# A minibinder for an SDR family oxidoreductase

The target is an SDR family NAD(P)-dependent oxidoreductase from Pseudomonadota, possibly one domain of it.

Target sequence: MRMNRLLNKVAIITGASSGIGRTTAKLFAQEGAEVVVAARREHELDLLVTEIVQAGGEAKAFTGDFS

Starting binder: LNFVERVLEDEKIFEALSYKNYVVVELSDGTRVIVAIDKNTVVFVVITPSGEVRESSITVDFNKPGVEEVTIEVDGKKYEIFFIHA

Structure prediction before any mutation:
Amino acid sequence: MRMNRLLNKVAIITGASSGIGRTTAKLFAQEGAEVVVAARREHELDLLVTEIVQAGGEAKAFTGDFS
Amino acid sequence: LNFVERVLEDEKIFEALSYKNYVVVELSDGTRVIVAIDKNTVVFVVITPSGEVRESSITVDFNKPGVEEVTIEVDGKKYEIFFIHA
Repeated sequence: MRMNRLLNKVAIITGASSGIGRTTAKLFAQEGAEVVVAARREHELDLLVTEIVQAGGEAKAFTGDFS
Repeated sequence: LNFVERVLEDEKIFEALSYKNYVVVELSDGTRVIVAIDKNTVVFVVITPSGEVRESSITVDFNKPGVEEVTIEVDGKKYEIFFIHA
């Protein structure tokens, strides 16, 4: 059962290549949010974006150093 | 002028799309949300299809995890943006 609790919301998740950040990004996208996943490593972000899109969500990658 | 105003007023916005410190998210109603991060400052710019613009910014401590919620009201609509830093 998908409730779309975050439909029309935008979520920007930094540290999205980590376990908690990665899981949060997938959950937010599952609930209908448009998700921006941010981390230093582009290839890890691309994998996450592909996973989210394949599940029917919307995501974009934003690579950068946030330290 | 702040960083986002310079980017938006500069007709080189397409050149700025290759800059790694911002991203443009287009919503289903045609509204665009620009997210720019400069060190500890996160700037949000909402541009409606009618051309109305509203900006907001927050300061984020990236040394610890957190969730920030920003609500931007423009053209009678509220846009809720979550910024999750882990």

All structures and binding effects described here were inferred by computation, not observed in experiments.

## The binder's loop and C-terminal strand

The first variant put methionine in place of binder Val25, leucine in place of Ile37 and valine in place of Phe82. On the target, Val25 had touched Glu34, and Ile37 had touched Phe62 and Phe66. Phe82 had rested against Leu6, Lys9, Ala11 and Phe28, with backbone hydrogen bonds to Val10 and Ile12. The combination was predicted to impair binding and yielded no reliable model of the complex. Shrinking the well-surrounded Phe82 was a plausible cause, but was not tested alone.

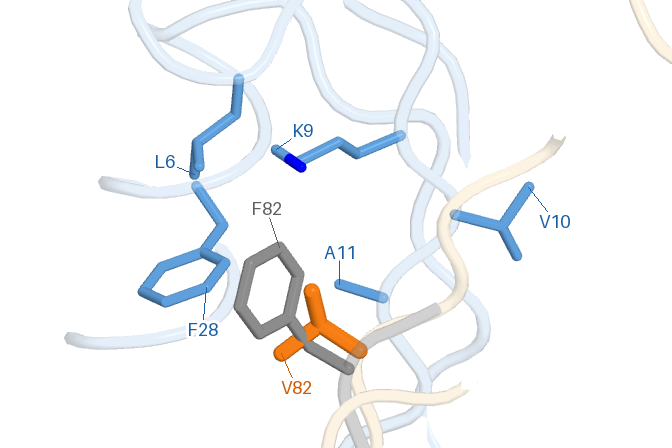
Valine in place of Phe82 near target Leu6, Lys9, Ala11 and Phe28, with the old side chain gray, the new one orange and target residues blue. In every panel, a dashed line is a polar contact in that particular model; only those that persist from model to model count as bonds in the text.

Next came alanine in place of binder Val74, a strand residue without lasting target contact. Predicted binding was essentially unchanged. Alanine also stayed clear of the target, and the starting binder remained the working design.

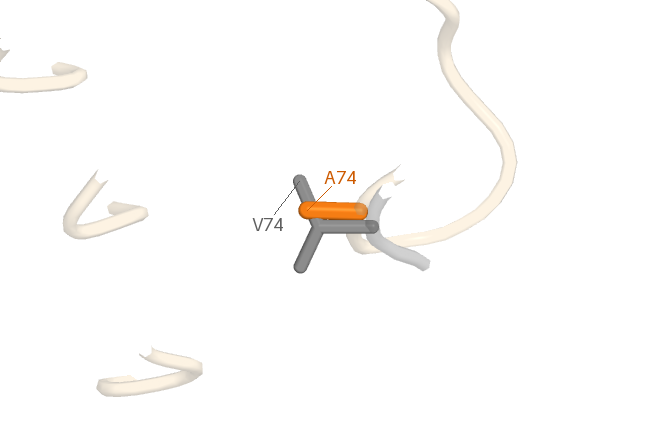
Alanine in place of Val74, with no target residue close enough to draw.

Proline in place of binder Val25 altered the loop residue lying against target Glu34. This too left predicted binding about the same, and was not kept. Pro25 met target Val36 and Phe62, and binder residues 26 and 28 gained hydrogen bonds, but Val23, Val35 and Ile81 each lost a packing contact. The gains and losses may have cancelled.

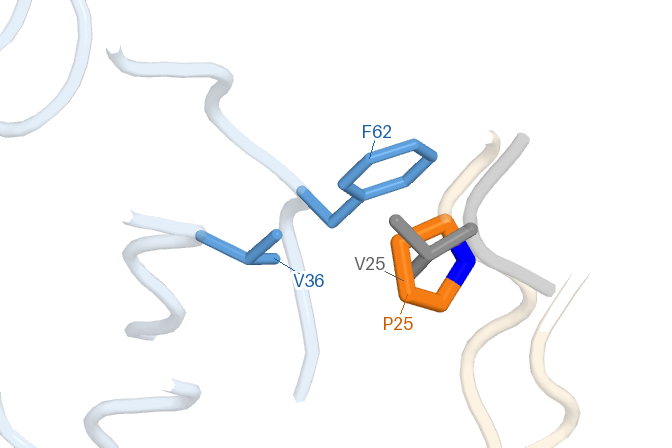
Proline in place of Val25 near target Val36 and Phe62, with the old binder superimposed on the new pose.

Another variant combined glutamine in place of binder Glu80, valine in place of Phe82 and glycine in place of Ala86. Glu80 had formed a salt bridge with target Lys9 and a backbone bond with Val10, Phe82 had made the contacts described above, and Ala86 had hydrogen-bonded to target Thr14. Together they were predicted to impair binding. No dependable pose emerged, perhaps because the strand lost both a charge and hydrophobic bulk.

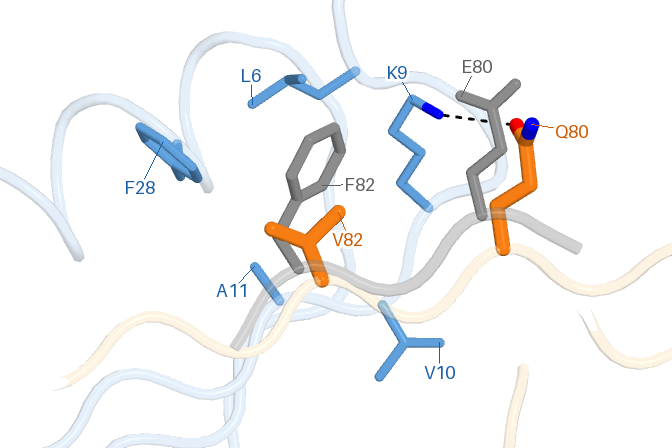
Valine in place of Phe82 and glutamine in place of Glu80, near target Leu6, Lys9, Val10 and Phe28.

Lysine in place of binder Ser28 came with asparagine in place of His85. The serine had only grazed target Asn8 and Glu34, and the histidine had grazed Thr14. The pair was predicted to improve binding greatly and entered the working design. Lys28 formed a salt bridge with target Glu58, Asn85 hydrogen-bonded to Thr14, and binder Phe62 also settled against Thr14. Turning marginal contacts into defined polar ones probably helped, though the two mutations' shares could not be separated.

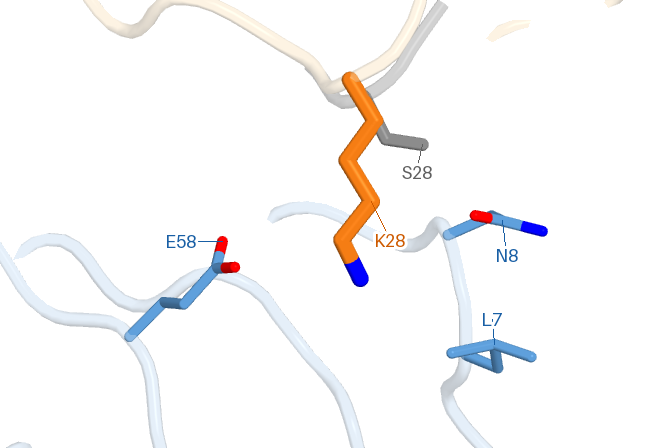
Lysine in place of Ser28, with target Leu7, Asn8 and Glu58.

## The binder's sheet and C-terminus

Valine in place of binder Ile47 shortened a strand residue that had no persistent target contact. It was predicted to improve binding and was carried forward. Valine made no such contact either, so the interface offered no explanation.

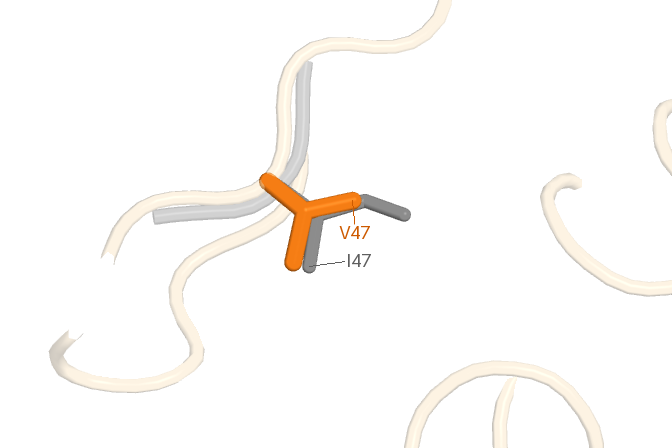
Valine in place of Ile47, with no target residue near enough to show.

The following variant had tyrosine in place of binder Glu80, aspartate in place of Asn85 and glutamate in place of Ala86. Glu80 had engaged target Lys9 and Val10, while the other two had hydrogen-bonded to Thr14. The predicted result was severely impaired binding, with no trustworthy pose. Losing the salt bridge could have contributed, as could crowding two negative charges beside the binder's terminal carboxylate.

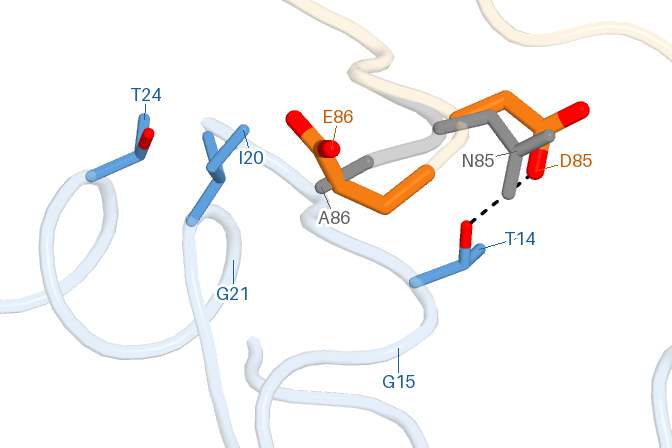
Glutamate in place of Ala86 and aspartate in place of Asn85, near target Thr14, Gly15, Ile20 and Thr24.

Phenylalanine in place of binder Ala36 was paired with proline in place of Ala86. Ala36 had brushed target Phe62, and Ala86 had shared a backbone hydrogen bond with Thr14. This variant was predicted to impair binding sharply. Phe36 still only brushed its neighbor, while Pro86 pressed against target Ile13, Ile20 and Gly21 but lost the Thr14 bond. Binder Asn21 gained a bond to target Thr63, and Phe82 lost contact with target Phe28. Proline has no backbone NH to donate, which may explain the damage, although Phe36 could have shared the blame.

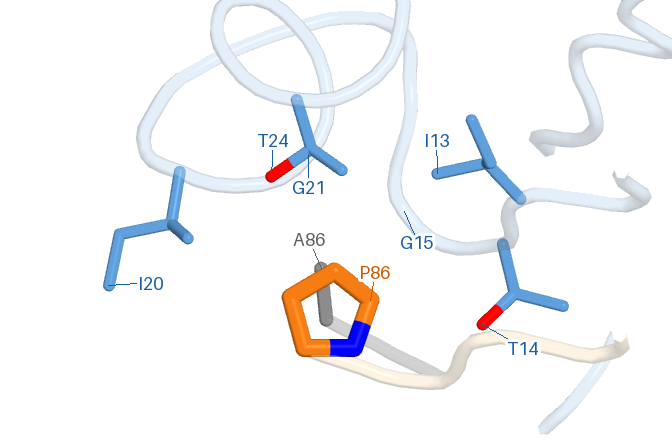
Proline in place of Ala86, with target Ile13, Thr14, Ile20 and Gly21.

Glutamate in place of binder Phe82 exchanged a ring then lying against target Lys9, Ala11 and Phe28 for a charged group. On its own, it was predicted to impair binding heavily. Glu82 kept both backbone bonds and still reached Phe28, but lost the Lys9 and Ala11 contacts. This largely nonpolar patch probably needed a bulky hydrophobic partner, which would also fit both valine variants.

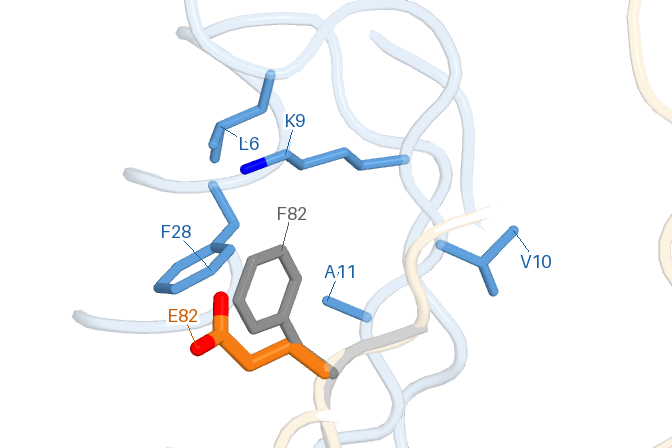
Glutamate in place of Phe82, near target Leu6, Lys9, Ala11 and Phe28.

## The loop and the binder's framework

Glutamate in place of binder Leu8 changed a helix position without regular target contact. Predicted binding hardly moved, and the mutation was not adopted. Glu8 likewise stayed off the target, and binder Val23 lost its contact with target Lys60 at no evident cost.

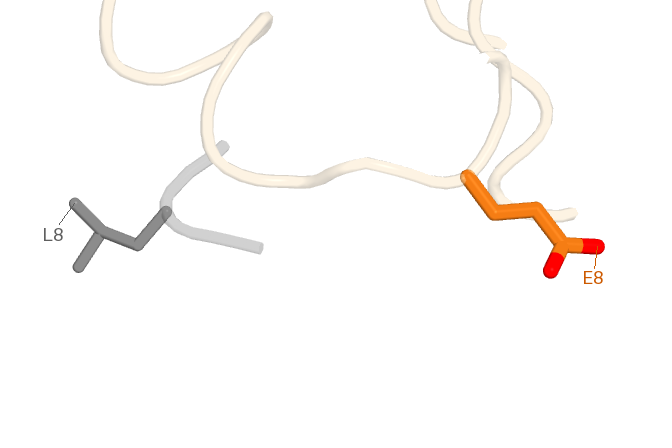
Glutamate in place of Leu8, with the old binder superimposed on the new pose and no target residue nearby.

Glutamate in place of Leu8 then returned alongside proline in place of Val25 and valine in place of Leu27. Both of these binder loop residues had leaned on target Glu34. The three were predicted to improve binding and joined the working design. Pro25 now lay against target Val10 and Val36, and Val27 against Asn8. Binder Lys28 gained packing on target Leu7 and a backbone hydrogen bond to Asn8, while Val33 reached Val10. The loop seemed to fit better with more nonpolar partners, but no single mutation could be credited, and Glu8 and Pro25 had each been neutral alone.

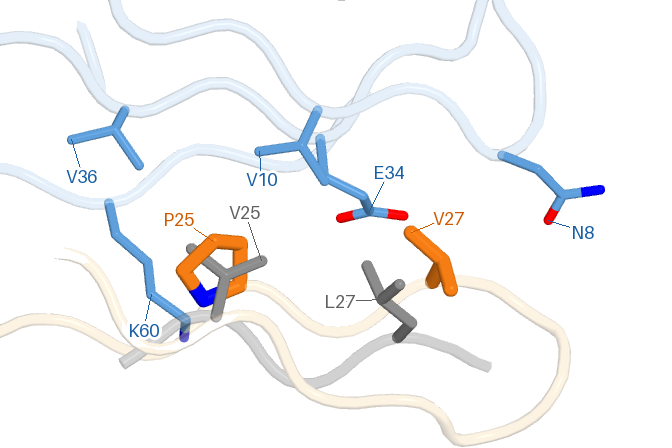
Proline in place of Val25 and valine in place of Leu27, near target Asn8, Val10, Glu34 and Val36.

Serine in place of binder Asn2, which had no sustained target contact, made no appreciable difference to predicted binding and was left out. Ser2 added no contact. The salt bridge between binder Lys28 and target Glu58 disappeared, suggesting that it was dispensable by this stage.

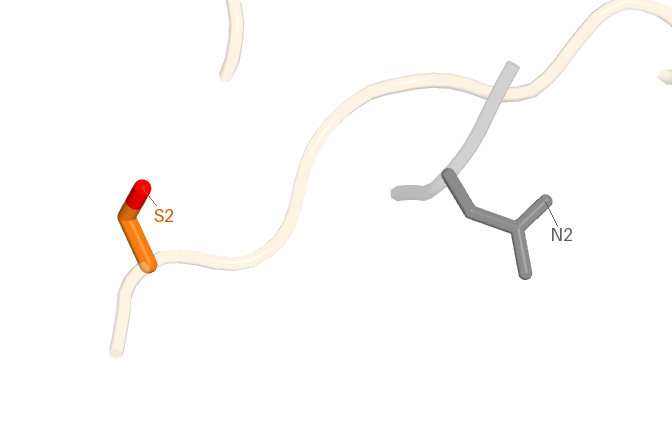
Serine in place of Asn2, with the old binder superimposed on the new pose and no target residue in range.

Leucine in place of binder Val27, which touched target Asn8, was tried with leucine in place of Ile34, which had no consistent target contact. Predicted binding stayed about level, so the working design stood. Leu27 reached target Asn8, Val10 and Glu34, but Pro25 lost Val10 and Lys28 lost its bond to Asn8. The longer side chain apparently traded one set of contacts for another.

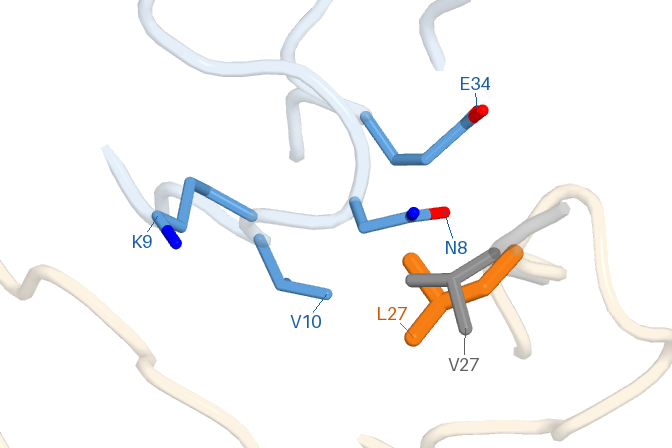
Leucine in place of Val27, with target Asn8, Lys9, Val10 and Glu34.

Valine in place of binder Glu69 removed a charge from a strand position away from the target. The predicted effect on binding was negligible, and it was not retained. Val69 made no lasting contact, though binder Phe82 regained its touch on target Leu6.

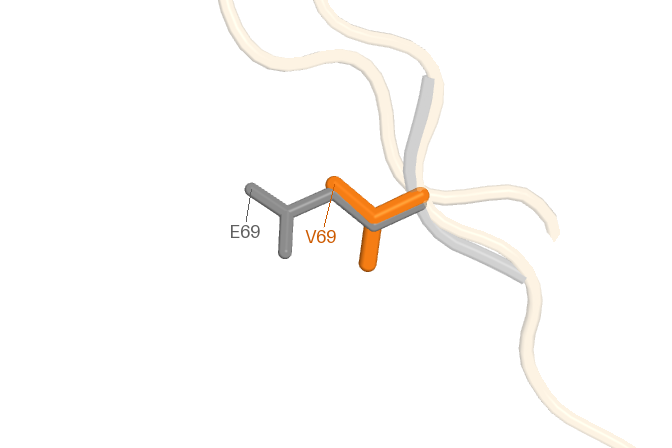
Valine in place of Glu69, with no target residue close enough to draw.

Methionine in place of binder Phe14 altered another helix residue lacking stable target contact. This variant was predicted to improve binding and became the working design. Met14 did not engage the target either, so the contacts left the gain unexplained.

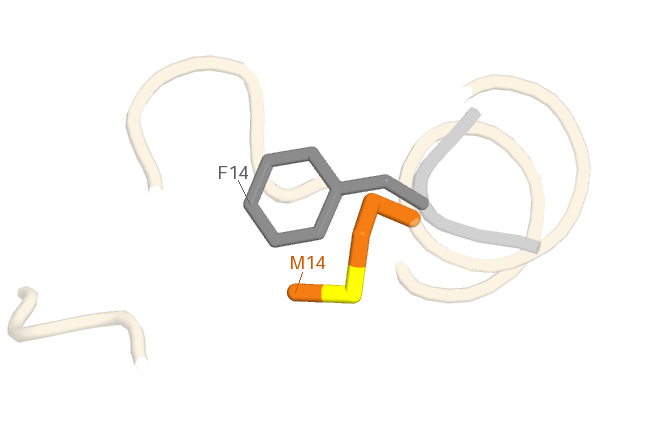
Methionine in place of Phe14, with no target residue near enough to show.

## The binder strand beside target Thr14

Glycine in place of binder Ala86 removed the methyl group from a residue that now touched target Ile20 and shared a backbone bond with Thr14. Binding was predicted to be strongly impaired. The hydrogen bond survived, but the Ile20 contact did not. Together with the proline variant, this suggested that the position needed both packing and backbone bonding, and glycine's flexibility may also have loosened the terminus.

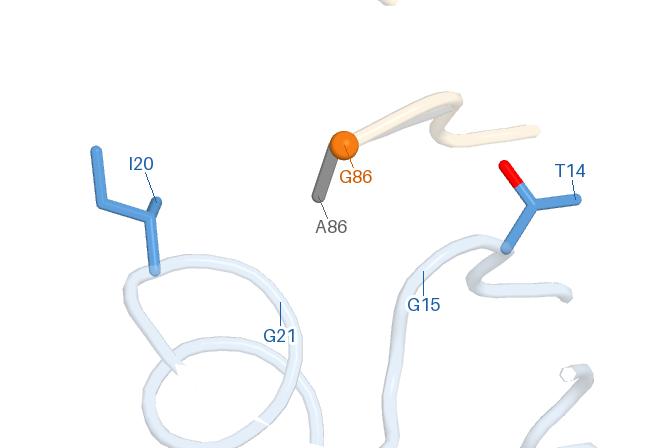
Glycine in place of Ala86, with target Thr14, Gly15, Ile20 and Gly21.

Glycine in place of binder Ile84 removed a side chain nestled against target Ile13, Thr24 and Phe28, on a residue whose backbone bonded to Ile12 and Thr14. It too was predicted to impair binding greatly. Every hydrogen bond remained while the packing vanished, so strand pairing apparently could not compensate for an empty hydrophobic site.

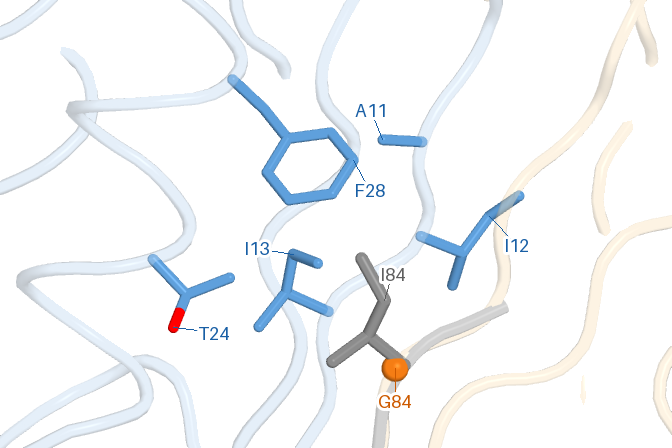
Glycine in place of Ile84, near target Ile12, Ile13, Thr24 and Phe28.

## What the target wants from a binder

The best design carried Glu8, Met14, Pro25, Val27, Lys28, Val47 and Asn85. It was predicted to bind far better than the starting binder, with a confidently modelled interface.

Final binder: LNFVERVEEDEKIMEALSYKNYVVPEVKDGTRVIVAIDKNTVVFVVVTPSGEVRESSITVDFNKPGVEEVTIEVDGKKYEIFFINA

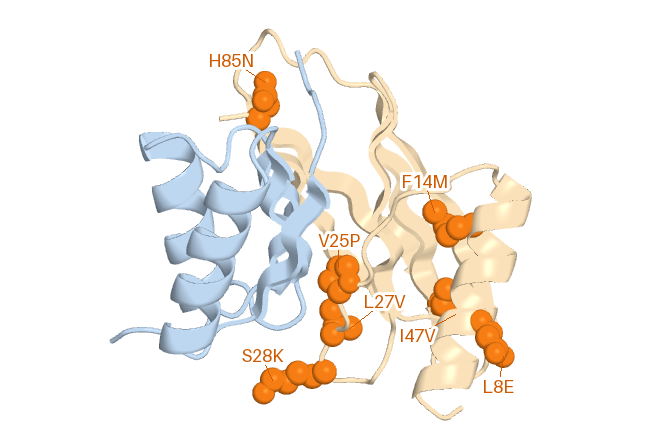
The final complex, with the target pale blue, the binder pale orange and side chains that differ from the start as orange spheres.

The predictions favor a binder whose residues 80 to 86 pair, backbone to backbone, with target Val10, Ile12 and Thr14. That strand needs a large hydrophobic side chain such as phenylalanine at 82, isoleucine-like bulk at 84 against target Ile13, Thr24 and Phe28, and a small residue such as alanine at 86 against Ile20. Glu80 opposite target Lys9 and Asn85 beside Thr14 are also favored, though neither was tested alone.

In the models, nonpolar binder residues 23, 25, 33, 35, 37, 44 and 62 cover target Val10, Ile12, Val36, Phe62 and Phe66, while Lys28 lies along target Leu7 and Asn8. Binder Met14 and Val47 are favored for reasons the contacts do not reveal.

The predictions argue most clearly against glutamate at binder position 82 and glycine at 84 or 86. With less certainty, since they came only in combinations, they also disfavor valine at 82, proline at 86, losing the charge at 80 and adding acidic residues at the C-terminus.